The target was a carboxymuconolactone decarboxylase family protein from Devosiaceae.

Target sequence: MTQRMQNPAFAIANVGPALISLGQALGAARTGNIQPKLVLLTHVRTSQLNGCSYCVSFHSREARKAGETEDRLYAVAAFRHSSLFSPAEKVALELTEAVTVVGSGEMVSDALWAEAGRYFTQEELAALLLEIATTNLWNRLNAATRQQFHLKAAAAAA

Starting nanobody, numbered sequentially along the chain: EVQLVESGGGLVQPGGSLRLSCTASGMTGFLLSMGWYRQAPGNQRELAATISVLGFTYYADSVKGRFTISRDKNTVYLQMNSLKPEDTAVYYCHLATYDEDVGEEDYWGQGTQVTVSS

Modelled complex:
Amino acid sequence: MTQRMQNPAFAIANVGPALISLGQALGAARTGNIQPKLVLLTHVRTSQLNGCSYCVSFHSREARKAGETEDRLYAVAAFRHSSLFSPAEKVALELTEAVTVVGSGEMVSDALWAEAGRYFTQEELAALLLEIATTNLWNRLNAATRQQFHLKAAAAAA
Amino acid sequence: EVQLVESGGGLVQPGGSLRLSCTASGMTGFLLSMGWYRQAPGNQRELAATISVLGFTYYADSVKGRFTISRDKNTVYLQMNSLKPEDTAVYYCHLATYDEDVGEEDYWGQGTQVTVSS
């Protein structure tokens, strides 16, 4: 199955750089309880929920670079009853599902919001929600246009 | 054609600091990451530090806490503090890009020498 077009983010002047700048700005907020490893878990889960094959491959490889294990990546889609994830990680993944899978009811329940407040400050919740929302943006652009994750040929050092 | 222009290498005493820079130009694809690999005499090229398009940074264990990578548009910087003789190597700028026709591509700079000796 071939990709349908260039990633739309790069087909319109200045849009790609703007989206990249947003991602770079979020990098400064990956502190406290919003560590890079947690963020990458939410990126992987968001990408699975949106059916973005490129994104799942990309973010899983980035998670491995950040010290994530294969066993946790295999289990993240079924995180709720897994002993491999902390309570804080499970809440972040619950928020990921709530924000990503849009239904007819309220996106984030009062109960989930209260539970999230036990593990994250308001500033940390803002960072987490922005990470999830921006990953949804990239997921949908990539999935809609069938972007392919290519395994690169071995790079030769000159 | 893609070009990577490196600068900032040199000779420094142990405990000293250097700042490397590398500017990428001529890209037809989308930038995915930039970084620095190093190669000491008799060794294979190894990662020192990289920064992704989304701002995630990665460091070799041997340089954590002493090196800091940052990026401004198409220029990547490596601030190297508390330098040790073991950091002596040729440092190569690395660029990874994505192009819809060819996928991911890797590009390398010519290398800049960093020598740490008393």

All structures and binding outcomes here were computed, and none was measured in an experiment.

## Design 1: Y58E

The binder's Y58, in CDR2, hydrogen-bonded to target E62 and lay against K65 and A66. The binder bearing Y58E was predicted to engage the target less tightly than the starting design. No reliable pose emerged, but losing the ring and placing an acid near target E62 were plausible costs.

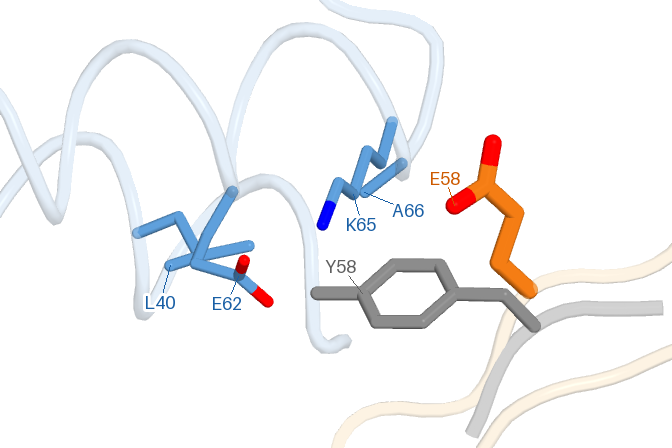
Y58E, with the old side chain in gray, the new in orange, and target L40, E62, K65 and A66 in blue. Only one of the repeated predictions is pictured each time, with dashes for its possible hydrogen bonds; the description keeps to bonds found in a majority of the models.

## Design 2: F30Y/E104F

The binder's F30, in CDR1, touched target F10, while its E104, in CDR3, touched target K152. With F30Y/E104F, the predicted grip loosened. The modelled placement was uncertain, and neither swap could be singled out.

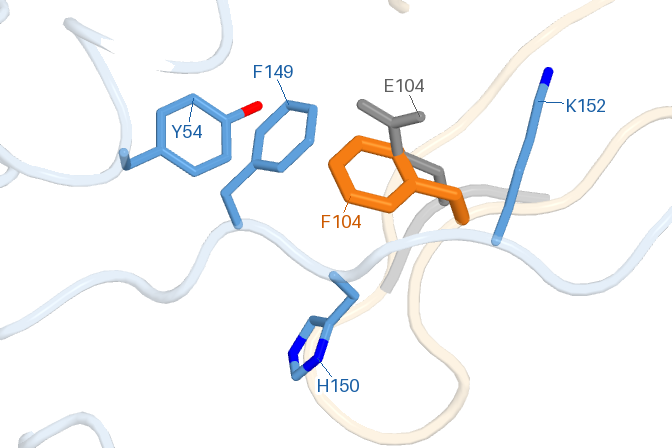
E104F, laid onto the earlier design's pose, with target Y54, F149, H150 and K152.

## Design 3: E104L/D106E

Two binder acids in CDR3 met target K152, E104 resting against it and D106 forming a salt bridge. E104L/D106E likely disfavored complex formation, according to the prediction. There was no dependable pose, though removing one charge and lengthening the other side chain may have spoiled the pairing with the lysine.

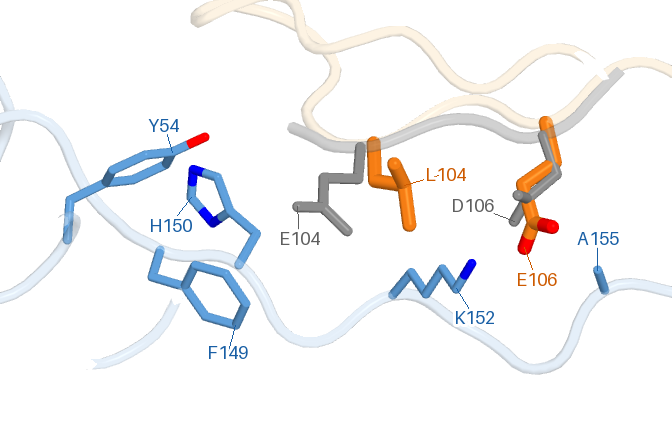
E104L/D106E, laid onto the earlier design's pose, near target Y54, F149, H150 and K152.

## Design 4: G55F

The binder's G55, in CDR2, only grazed target Q24 and R30. With G55F, the binder was predicted to bind far more avidly, making this the best design so far.

The new ring lay against target I20 and Q24, probably covering helix surface that glycine could not. Binder S52 and V53 lost their backbone hydrogen bonds to Q24, and V53 moved from target I20 to target F58. Binder E104 gained a hydrogen bond to target Y54.

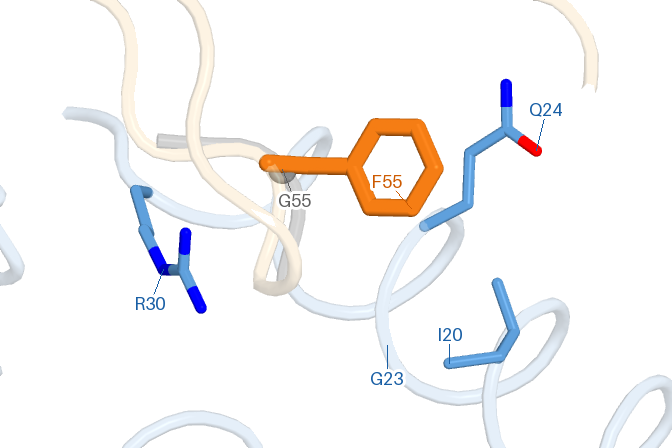
G55F beside target I20, G23, Q24 and R30.

## Design 5: Y58D/E105L

The binder's Y58 still met target E62, K65 and A66, while E105 in CDR3 brushed target K152. The computed effect of Y58D/E105L on binding was strongly detrimental. No trustworthy pose resulted. As with Y58E, an acid near target E62 was a suspect, although E105L could have contributed.

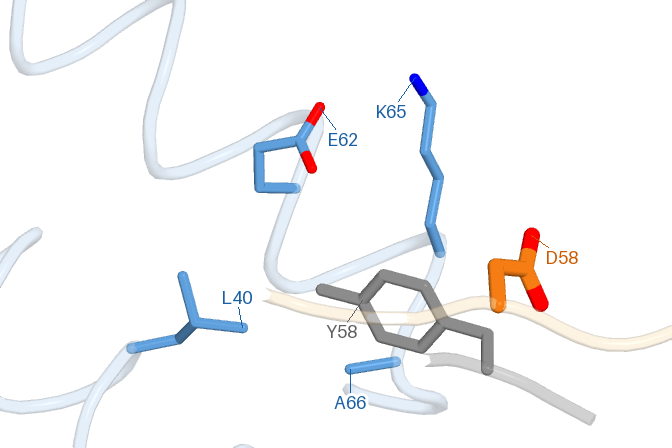
Y58D with target L40, E62, K65 and A66.

## Design 6: F55V

The binder's F55 covered target I20 and Q24. In the prediction, F55V fell far below the best design so far. Its pose was unresolved, but short, branched valine probably could not span the same surface, suggesting that hydrophobicity alone was insufficient.

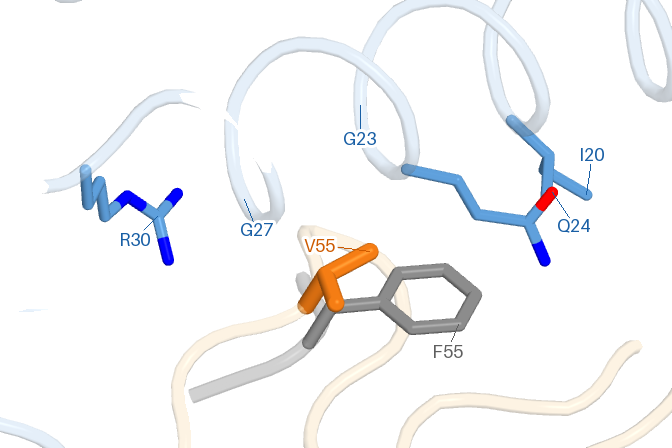
F55V near target I20, G23, Q24 and R30.

## Design 7: L54F/Y58F

In CDR2, the binder's L54 made a backbone hydrogen bond to target R30, and Y58 hydrogen-bonded to target E62. The binder bearing L54F/Y58F was predicted to engage the target more tightly and became the best design so far.

Binder F54 kept the backbone bond and reached target F58, H59 and W138, an aromatic cluster suited to another ring. Binder F58 lost the hydrogen bonds but stayed against target E62, K65 and A66. The added aromatic contact may explain the gain, though the swaps were not separated.

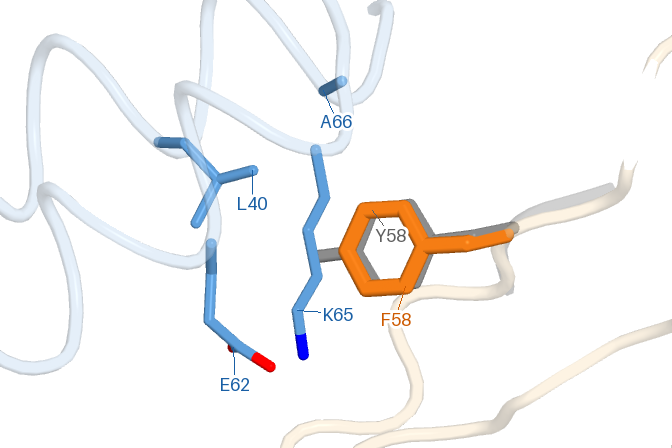
Y58F with target L40, E62, K65 and A66.

## Design 8: F55G/F58Y

The binder's F55 now touched target I20, G23 and Q24, and its F58 lay along target E62, K65 and A66. Reverting both with F55G/F58Y greatly loosened the predicted grip.

Y58 regained its hydrogen bonds to E62, but G55 merely skimmed target R30. Binder S52 lost a hydrogen bond to E62, V53 left target F58, and F54 left target H59. Given the single swaps at position 55, the missing ring was the likelier cause.

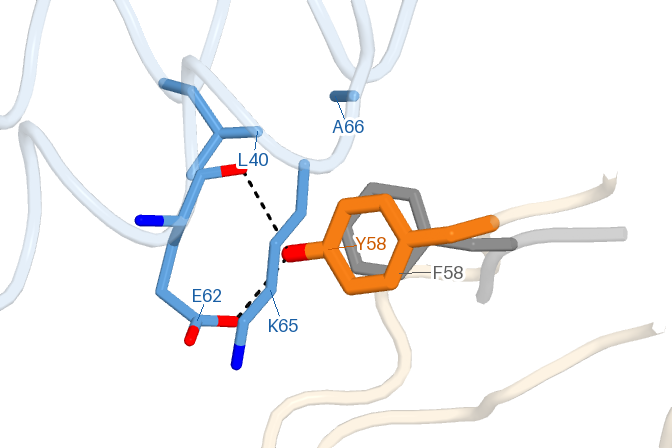
F58Y with target L40, E62, K65 and A66.

## Design 9: F54Q/F56W

The binder's F54 met target F58, H59 and W138, while its F56 nestled among target R30, P36, V39, L40 and H43. F54Q/F56W was predicted to strongly disfavor complex formation. Without a credible pose, the cause remained open: glutamine may have suited the aromatic cluster poorly, or tryptophan may have crowded its pocket.

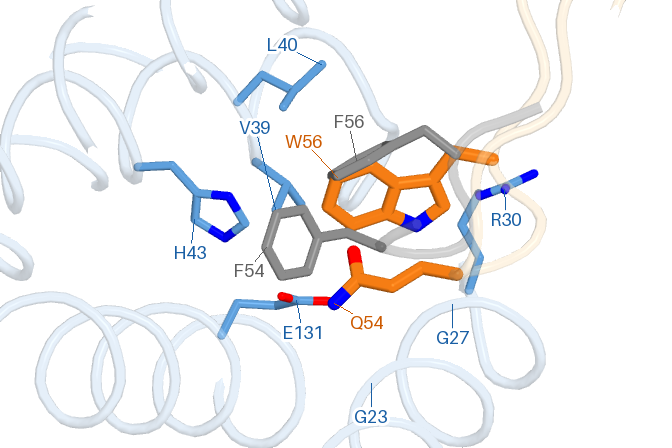
F54Q/F56W near target R30, V39, L40 and H43.

## Design 10: F54L/F55L

The binder's F54 reached the target's aromatic cluster, and F55 covered target I20, G23 and Q24. With F54L/F55L, the binder was expected to bind far less avidly.

Both the cluster and I20 were lost: L54 touched G23 and kept its backbone bond to target R30, while L55 touched only Q24. Binder V53 also left target F58. Leucines apparently lacked the reach and flat faces of the rings.

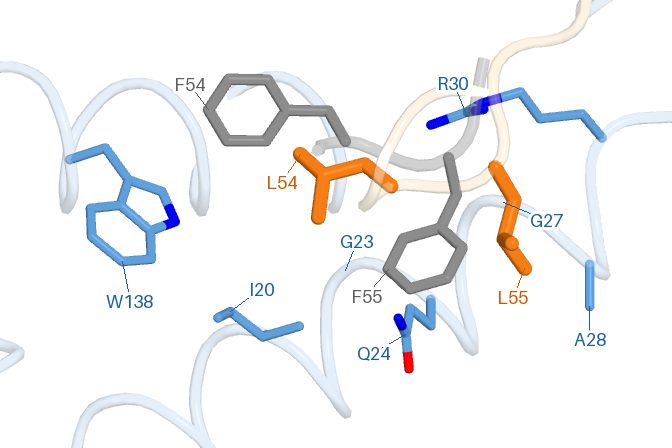
F54L/F55L near target I20, G23, Q24, R30 and W138.

## Design 11: S33E/A96L

Neither the binder's S33 in CDR1 nor its A96 in CDR3 had lasting contact with the target. The predicted effect of S33E/A96L was favorable, and this became the best design so far.

E33 formed a salt bridge with target K65, whereas L96 still made no stable contact. The charge pair offered the simplest explanation, but an indirect contribution from L96 could not be excluded.

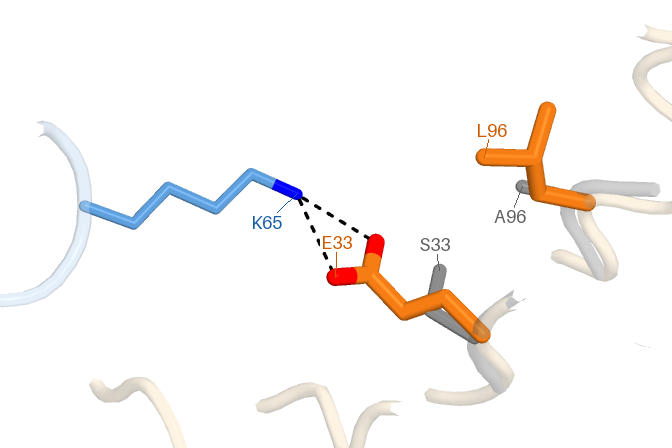
S33E/A96L with target K65.

## Design 12: E104I

By now, the binder's E104 hydrogen-bonded to target Y54, lay against Y54 and K152, and formed a salt bridge with R61. E104I ranked far below the best design so far in predicted binding. Isoleucine touched only target F149, and this nonpolar contact apparently could not replace the polar network.

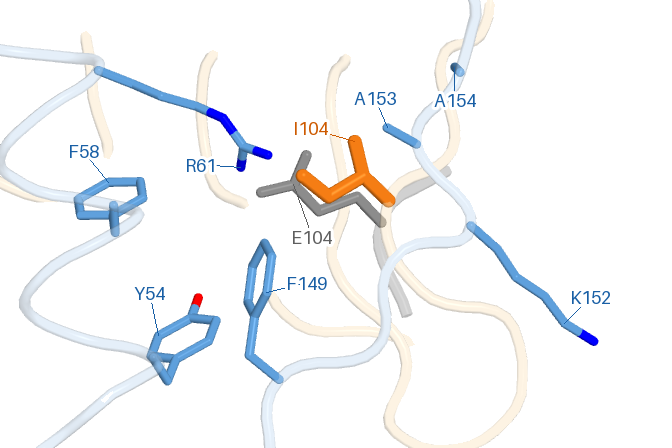
E104I near target Y54, R61, F149 and K152.

## Design 13: G103L/E104I

In CDR3, the binder's G103 lightly touched target H150, and E104 held target Y54, R61 and K152. The binder bearing G103L/E104I was predicted to engage the target much less tightly.

L103 met target H150, and I104 met F149 and H150. Binder Y98 traded its contacts with target Q148, F149 and H150 for hydrogen bonds to Q3 and Q147. The new contacts seemingly did not make up for the lost glutamate.

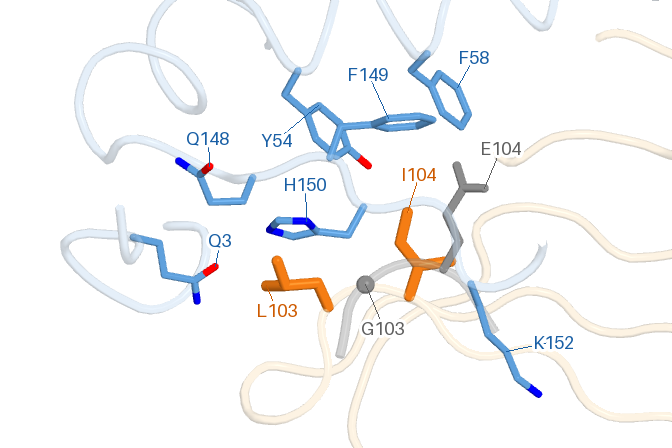
G103L/E104I near target Y54, Q148, F149, H150 and K152.

## Design 14: Y98D

The binder's Y98, in CDR3, rested against target Y54 and F149 and hydrogen-bonded to the backbone of Q148 and H150. Y98D loosened the modelled grip.

Aspartate still touched both target rings but lost those hydrogen bonds, probably because it was too short. Binder E104 no longer rested against target Y54, and gained contacts with H150 and L151.

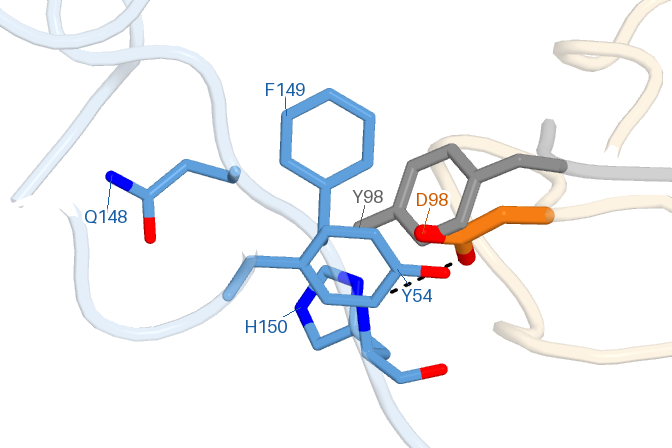
Y98D with target Y54, Q148, F149 and H150.

## Design 15: F30I/E104I

The binder's F30 touched target F10, and E104 engaged target Y54, R61 and K152. By the prediction, F30I/E104I strongly disfavored complex formation.

I30 kept the F10 contact, while I104 met target F149 and formed a backbone hydrogen bond with H150. Since E104I alone had fared very poorly, the lost glutamate could account for the result.

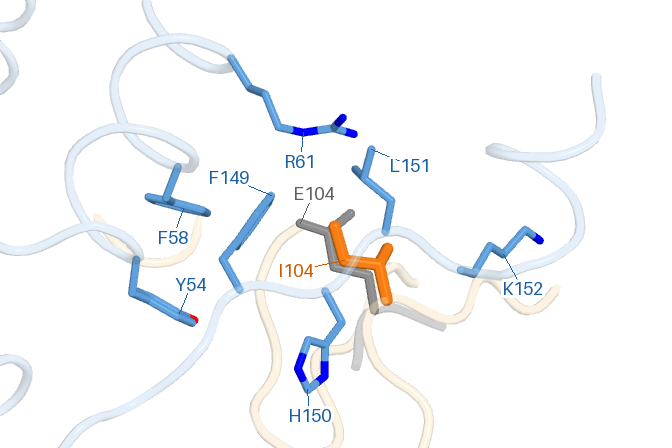
E104I near target Y54, R61, F149, H150 and K152.

## The overall best

Design 11 was the overall best, carrying S33E/L54F/G55F/Y58F/A96L. It had a confidently modelled interface and far better predicted binding than the start.

Final sequence: EVQLVESGGGLVQPGGSLRLSCTASGMTGFLLEMGWYRQAPGNQRELAATISVFFFTFYADSVKGRFTISRDKNTVYLQMNSLKPEDTAVYYCHLLTYDEDVGEEDYWGQGTQVTVSS

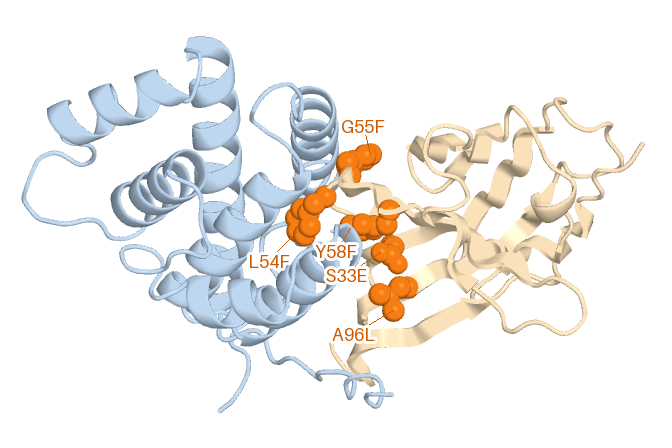
The final complex, with the target in pale blue, the binder in pale orange and the changed side chains as orange spheres.

The predictions favored an aromatic CDR2. The clearest gain came from binder F55 against target I20, G23 and Q24. Alongside it, binder F54 met target F58, H59 and W138, binder F56 filled the pocket around target V39 and L40, and binder F58 lay along target E62, K65 and A66 without needing a hydroxyl.

Around these rings, the predictions favored binder acids facing the target's basic residues: E104 at R61, D106 at K152 and probably E33 at K65. They also favored tyrosine at binder position 98, long enough to reach the target backbone at Q148 and H150.

The binder changes to avoid, by these predictions, were smaller side chains at 55, an acid at 58, aspartate at 98 and hydrophobic residues at 104. Non-aromatic residues at 54, tryptophan at 56 and changes at 30 or 106 lost ground only in combinations, so those warnings were less certain.